# A nanobody against a gammaproteobacterial response regulator

The starting design was a nanobody (VHH) of 116 residues, which sat against a response regulator transcription factor from Gammaproteobacteria using all three CDR loops and part of its framework. All structures and changes in binding were computed, and none was checked by experiment.

Target sequence: MKPPLIYVLDDDDSVRIALDSYIRCLGFNVETFSSGRQLLASAHLVEVSCVISDVQMPAMNGFDVLAALQQMQPPVPVILLTAFFEDCLKRKALALGATAFLSKPFSSAEMLKALEAVL

Starting design: QVQLQESGGGLVQPGGSLRLSCAASGDTFSIKAMGWYRQSPGKQRELVATINTDDETRHVYSVKGRFTISRENAKNAWYLQMNSLKPEDTGVYYCHAAYLKYAESWGQGTQVTVSS

This is the structural model for those sequences.
């Protein structure tokens, strides 16, 4: 059985590296991106099981990425991460179809629950 | 390097059909995903449909049931069959190839105009 492929999107190099290692330790394949544009044009977009994306990014923020992925058929599940957690932003993200909206740092329990809901 | 050439665009009436073709030449063994994007006047270029080397596909919701992407590996070609065309489908259509390590190639674009 092939591990599911998870896309990780964050423009901060150190955060992206830490997420890559963490998600791989959970037993998933990972491909990382520093921009939403690269992610949306990527070679494995058809196969990806879930996208974990930062919200605060220049040019194409996490809500822009969510909107693009939600217009696809089949849709691509999206987990959003933010250093600036607010309940109103969480409600907005979930109303727009995000699977989860988590703070950075997040608890392992929160991330595992979100990934299990997708996979 | 991979060179991509589109063909099959043109002017059609609403409800009509077109078949776009993309021919790839060069180092085609590196291609991992093949696709079509479009750019309507005043809008950003958007994915229309993509297909991988296992023939799994994704498409934008607005073309569901009307457009079909397919490929012909022996000819290094992929196609977009566009049925039930609407004026909203008007734009420049680009074929696209994606490779590992975030690399990609684009065609020059072919105009599709849906107008009565």

Residues are numbered sequentially along each chain, with no antibody numbering scheme.

In the middle of the interface, the binder's Lys32, Ala33 and Ala98 gathered around Ala43 in a target loop. On one side, CDR3 laid Tyr102 against the target's strand residues Glu31 and Phe33, while its Glu104 formed a salt bridge with target Arg37. On the other, CDR2 met the target from Val46 to Val48 and from Gln73 to Val76, largely through its Asn52, Arg58 and His59. Each variant was made from, and compared with, the best design so far, called the working design.

## CDR2 and the loop around target Ala43

The variant with leucine in place of Ala33 and valine in place of Arg58 behaved in the prediction as a severely compromised binder. Arg58 had hydrogen-bonded to the target backbone at Val46, Val48 and Pro74, which a valine side chain cannot do, and leucine may have crowded target Ala43. No reliable pose emerged to separate these explanations, and neither swap was kept.

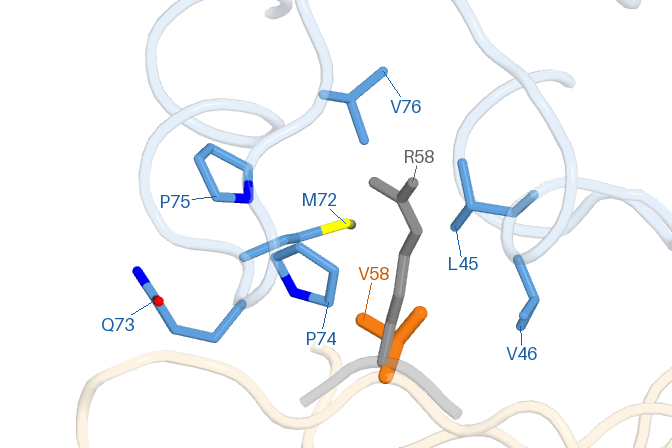
Valine (orange) in place of binder Arg58 (gray), overlaid on the earlier pose, with target residues including Val46, Pro74 and Val76 in blue. Only one of the repeated predictions is pictured each time, with dashes for its possible hydrogen bonds; the description keeps to bonds found in a majority of the models.

Alanine in place of Glu56, with isoleucine in place of Leu100, left predicted binding about as it was. The alanine removed a negative charge near target Glu47, the isoleucine gave up a glancing contact with target His44, and binder Val60 came to rest on target Gln71. Any relief of repulsion was apparently small or offset, and the working design stood.

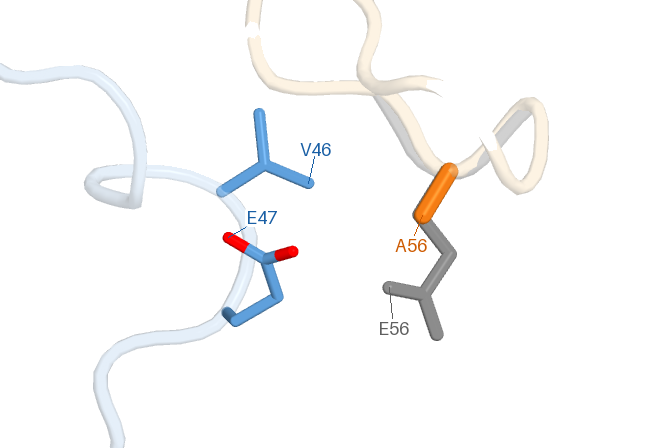
Alanine in place of binder Glu56, beside target Val46 and Glu47.

The binder was next altered by methionine in place of Ala98. Its predicted grip was greatly loosened. The alanine's methyl group had rested against target Ala43, whereas the methionine variant could not be placed with confidence. There was probably no room for a long side chain, and alanine stayed.

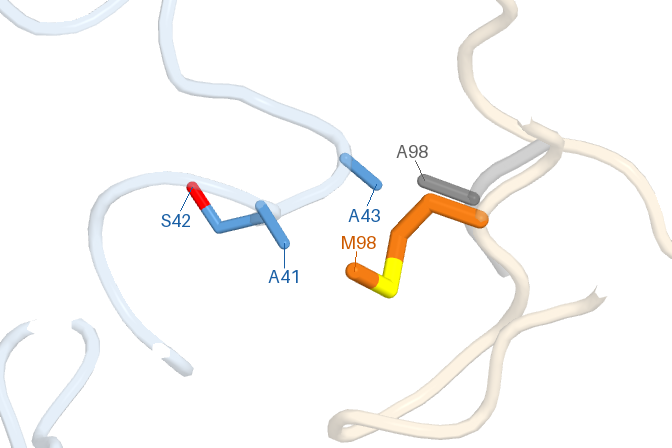
Methionine in place of binder Ala98, with target Ala41, Ser42 and Ala43.

Carrying tyrosine in place of both Thr57 and Arg58, the binder formed a much weaker modelled interaction than the working design. Thr57 had only grazed the target, so the loss of arginine's hydrogen bonds was the likelier cause. With no dependable pose this remained an inference, and both swaps were dropped.

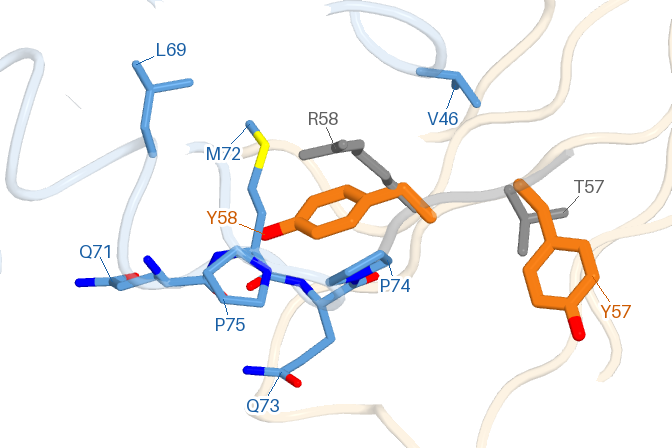
Tyrosines in place of binder Thr57 and Arg58, overlaid on the earlier pose near target Val46, Met72, Gln73 and Pro74.

The variant with serine in place of Ala33 and phenylalanine in place of Tyr99 was predicted to behave much like the working design. Serine, scarcely larger than alanine, still lay against target Ala43, and phenylalanine brushed that residue as tyrosine had. These conservative swaps were tolerated but not adopted.

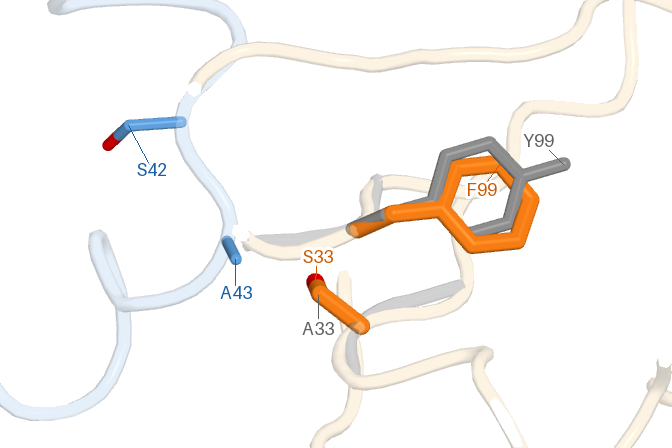
Serine in place of binder Ala33 and phenylalanine in place of Tyr99, with target Ser42 and Ala43.

## The CDR3 and CDR2 flanks

What serine in place of Ile51 and leucine in place of Tyr102 did to computed binding was to leave it essentially unchanged. Position 51 only skimmed target Val46 in either form. Leucine lost the tyrosine's contact with target Glu31 and its hydrogen bond to the backbone of target Thr32, but still met target Phe33, suggesting that this nonpolar contact mattered most. The working design was retained.

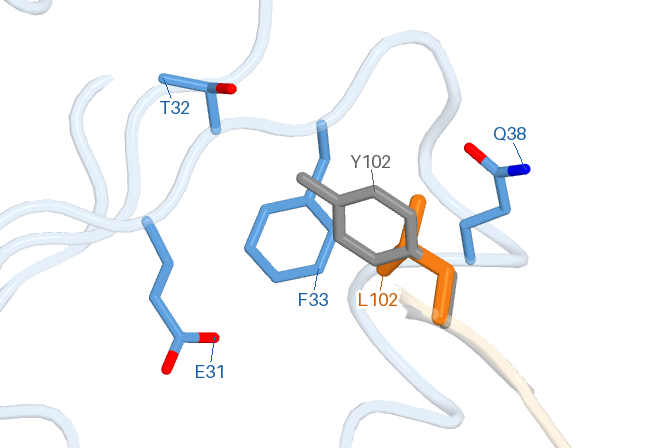
Leucine in place of binder Tyr102, with target Glu31, Thr32, Phe33 and Gln38.

Aspartate in place of Tyr99 and valine in place of Glu104 were introduced together. The expected grip was thereby loosened, and the pair was discarded. Tyr99 had made little contact, while Glu104 had paired with target Arg37, a role that uncharged valine cannot fill. The pose was uncertain, however, and the new charge at position 99 may also have contributed.

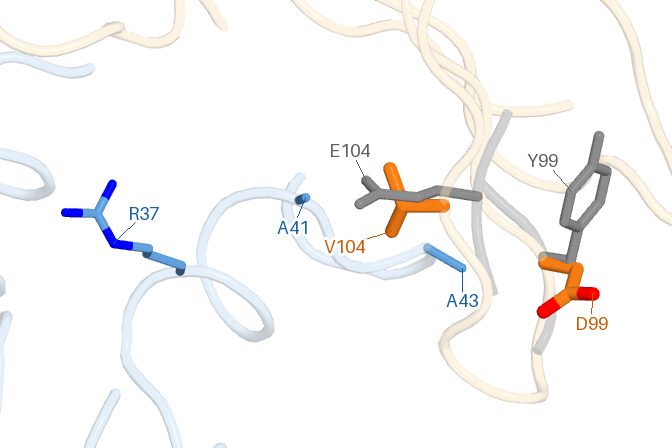
Valine in place of binder Glu104 and aspartate in place of Tyr99, with target Arg37, Ala41 and Ala43.

With phenylalanine in place of Tyr99 and glycine in place of Tyr102, the binder formed a weaker predicted interaction than the working design. It had no well-defined pose and was set aside. Since Phe99 had been tolerated earlier, suspicion fell on glycine, which has no side chain to lay against target Phe33.

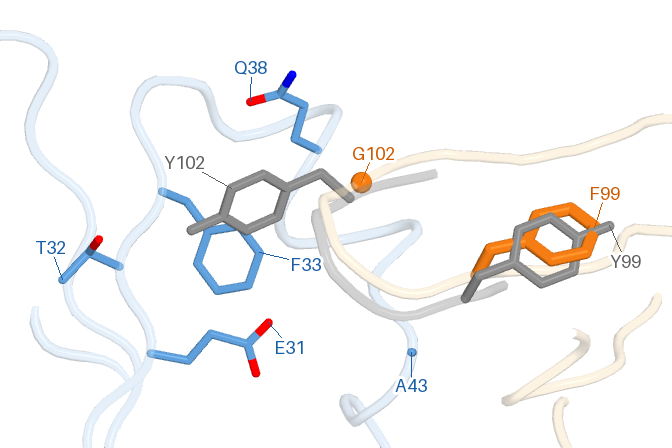
Glycine in place of binder Tyr102 and phenylalanine in place of Tyr99, near target Glu31, Phe33, Gln38 and Ala43.

The variant with tryptophan in place of Asn52 and isoleucine in place of Arg58 was modelled as a badly compromised binder. Asn52 had hydrogen-bonded to target Glu47, and Arg58 to the target backbone. Hydrophobic replacements presumably left those polar groups without partners, although no trustworthy pose showed this. Neither was retained.

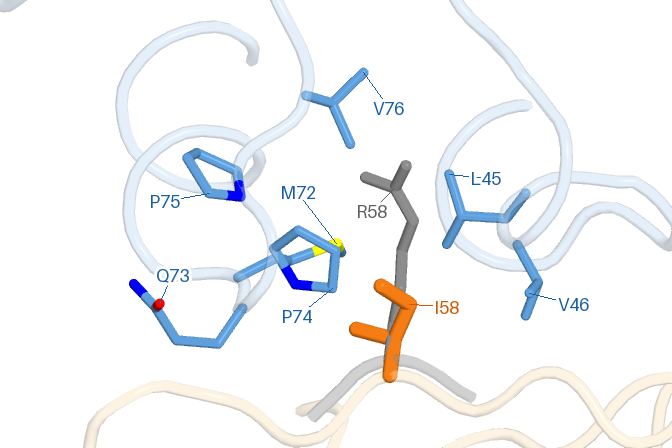
Isoleucine in place of binder Arg58, overlaid on the earlier pose among target Leu45, Val46 and Met72 to Val76.

The effect of glycine in place of Tyr102, on its own, was to weaken predicted binding. The tyrosine's contacts along the target strand gave way to an uncertain pose, and the swap was rejected. Glycine alone was thus enough to do harm, perhaps by uncovering target Phe33 or by making CDR3 more flexible.

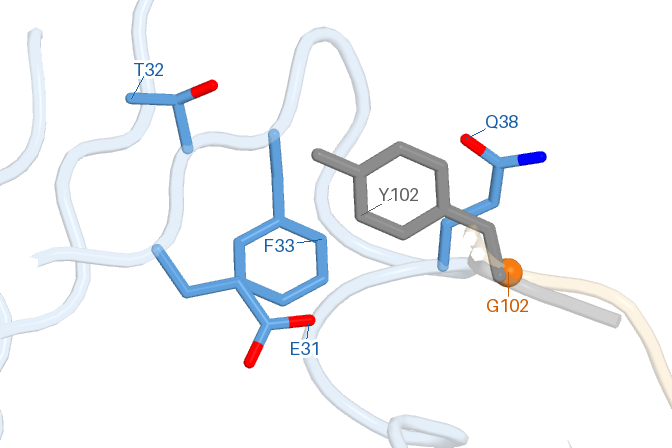
Glycine in place of binder Tyr102, with target Glu31, Thr32, Phe33 and Gln38.

## The contacts at target Gln73, His44 and Phe33

The binder was then altered by isoleucine in place of His59. Its predicted grip was tightened, and Ile59 entered the working design. The main-chain hydrogen bond with target Gln73 persisted, while histidine's side-chain hydrogen bond and packing with that residue disappeared. The contacts therefore did not explain the gain. Possibly the β-branched isoleucine favored the extended backbone that such main-chain pairing uses.

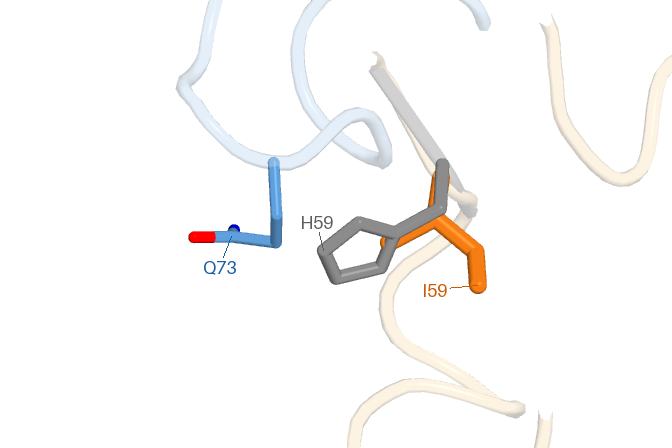
Isoleucine in place of binder His59, beside target Gln73.

Carrying aspartate in place of Leu100 and valine in place of Tyr102, the binder formed a stronger computed interaction than the working design. Where leucine had hardly reached target His44, aspartate made a hydrogen bond to it. Valine gave up the bond to the backbone of target Thr32 but nestled against target Phe33 and Gln38. Across the interface, binder Arg58 gained packing with target Leu45, and binder Asn52 lost its packing with target Glu47. Either swap could have supplied the benefit, and both were carried forward.

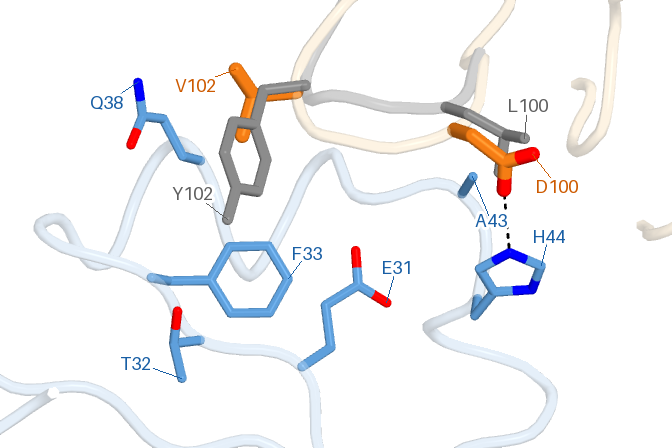
Valine in place of binder Tyr102 and aspartate in place of Leu100, near target Phe33, Gln38 and His44.

## CDR2 and CDR1 around target Val46

The variant with serine in place of Thr50 and tyrosine in place of Asn52 behaved as a far poorer binder in the prediction and was not kept. Thr50 had leaned on target Val46, and Asn52 had bonded to target Glu47. Serine offers less nonpolar surface, and tyrosine may have been too long to reproduce asparagine's bond, but no reliable pose was available to check either idea.

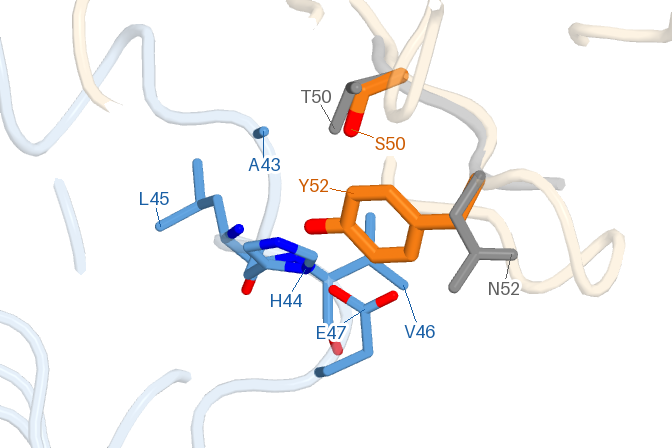
Tyrosine in place of binder Asn52 and serine in place of Thr50, overlaid on the earlier pose beside target Ala43 to Glu47.

What serine in place of Asn52 and tryptophan in place of Arg58 did to modelled binding was to weaken it sharply. In the working design, Arg58 bonded to the target backbone at Leu45, Val46, Val48, Pro74 and Pro75. A rigid indole can hardly mimic a guanidinium group that donates hydrogen bonds in several directions, and serine may have fallen short of target Glu47. The variant found no convincing pose and was dropped.

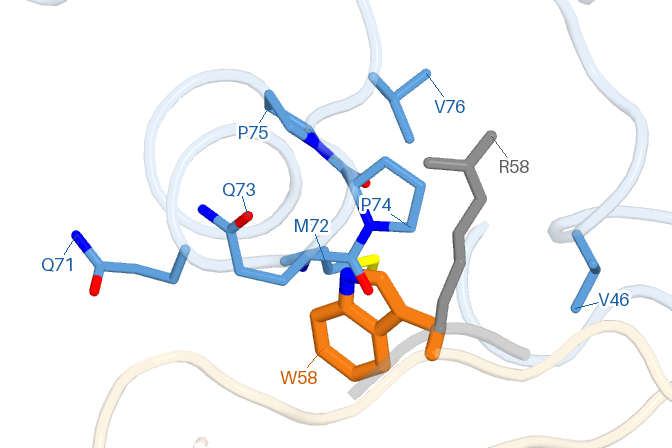
Tryptophan in place of binder Arg58, overlaid on the earlier pose among target Val46 and Gln71 to Val76.

Next the binder received glutamine in place of Ala33 and serine in place of Ile59. Its predicted grip was greatly loosened, so both were abandoned. Glutamine did make new hydrogen bonds to the target backbone at Ser42, Leu45 and Val46, and serine preserved the main-chain bond with target Gln73. However, binder Asp100 lost target His44, and binder Arg58 traded packing on target Leu45 for Met72 while losing its bond to target Pro75. The larger glutamine may have shifted the interface, or serine may have undone the benefit of isoleucine.

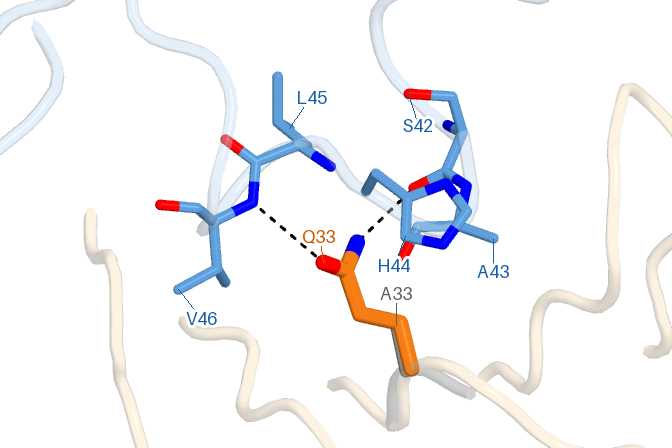
Glutamine in place of binder Ala33, with target Ser42 to Val46.

Bearing phenylalanine in place of Ile59 and leucine in place of Val102, the binder was expected to interact more weakly than the working design. The main-chain bond to target Gln73 survived, but leucine touched target Phe33 without valine's contact to target Gln38, and binder Arg58 rearranged as in the preceding variant. Both swaps removed a β-branched residue, their effects could not be separated, and neither was adopted.

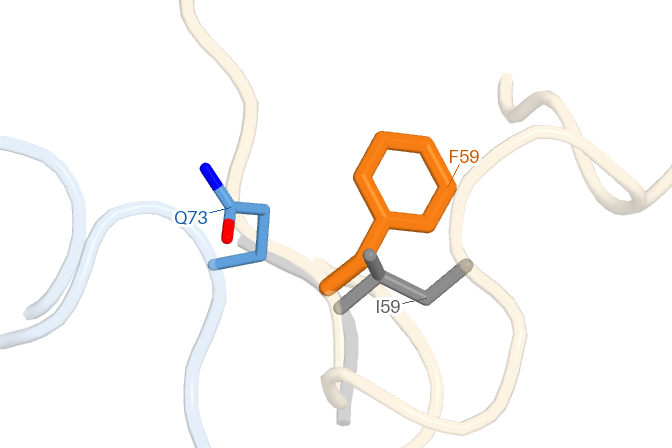
Phenylalanine in place of binder Ile59, beside target Gln73.

The variant with arginine in place of Glu56 and phenylalanine in place of Thr57 behaved in the prediction as a greatly improved binder, and it became the working design. Arginine replaced a negative charge near target Glu47 with a positive one and hydrogen-bonded to the backbone of target Val46. Phenylalanine, like threonine, only grazed the target, and some contacts lapsed, including that of binder Thr50 with target Val46. Because the earlier Ala56 variant had gained nothing, removing repulsion was probably not the whole explanation. Arginine's charge and reach offered a plausible one, but Phe57 may also have helped shape the loop.

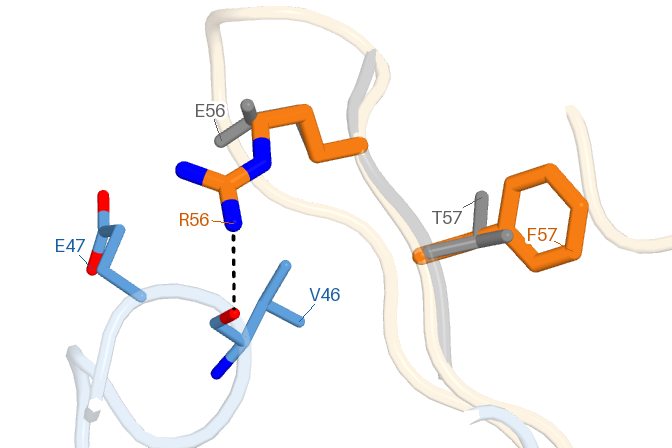
Arginine in place of binder Glu56 and phenylalanine in place of Thr57, with target Val46 and Glu47.

The effect of tyrosine in place of Ile59 was to weaken computed binding severely, and isoleucine stayed. The main-chain bond with target Gln73 remained, and binder Arg58 even gained packing against target Pro74, so the contacts gave no reason for the loss. Histidine, phenylalanine and tyrosine variants had all fared worse than their isoleucine counterparts, suggesting that a ring suited this position poorly.

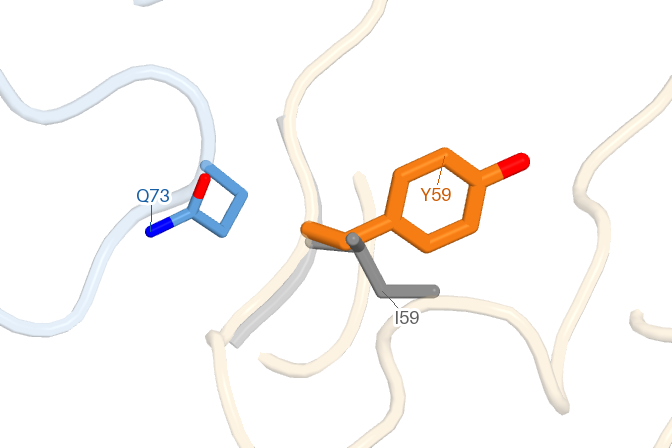
Tyrosine in place of binder Ile59, beside target Gln73.

The binder was also altered by phenylalanine in place of Ala33. Its predicted grip was greatly loosened, and the swap was rejected. Alanine had fitted against target Ala43, whereas the phenylalanine variant had no credible pose. Together with the leucine, glutamine and serine variants, this pointed to a space suited only to small side chains.

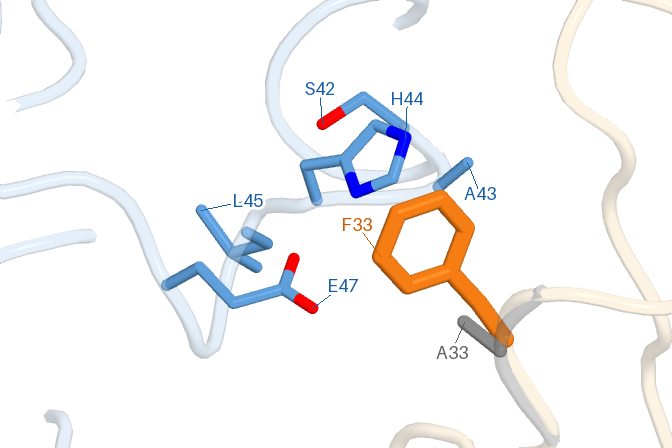
Phenylalanine in place of binder Ala33, overlaid on the earlier pose near target Ser42, Ala43, His44 and Leu45.

## The whole interface

The best design carried arginine in place of Glu56, phenylalanine in place of Thr57, isoleucine in place of His59, aspartate in place of Leu100 and valine in place of Tyr102. It was predicted to bind far better than the starting design, with a confidently modelled interface, although binder Asp54 and Asp100 lay near like charges on target Glu47 and Glu31, respectively.

Final design: QVQLQESGGGLVQPGGSLRLSCAASGDTFSIKAMGWYRQSPGKQRELVATINTDDRFRIVYSVKGRFTISRENAKNAWYLQMNSLKPEDTGVYYCHAAYDKVAESWGQGTQVTVSS

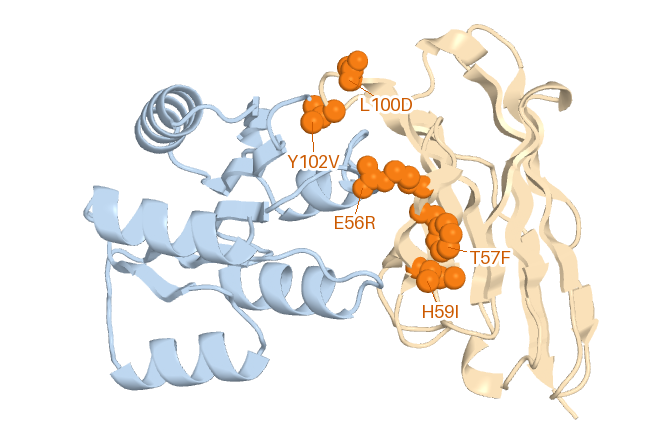
The final complex, with the target pale blue, the binder pale orange and the side chains that differ from the start as orange spheres.

In the centre, the predictions favored small side chains at binder positions 33 and 98, around target Ala43. In CDR2, they favored keeping Arg58 against the target backbone and Asn52 beside target Glu47, although neither was ever swapped alone. They also favored isoleucine at position 59, whose main chain paired with target Gln73, and the combination of Arg56 and Phe57. In CDR3, they favored Asp100 facing target His44 together with a compact, nonpolar Val102 on target Phe33 and Gln38, with binder Glu104 left to meet target Arg37.

The changes to avoid, by these predictions, were bulk at binder position 33 or 98, an aromatic ring at 59, glycine at 102, and hydrophobic or aromatic replacements for Arg58.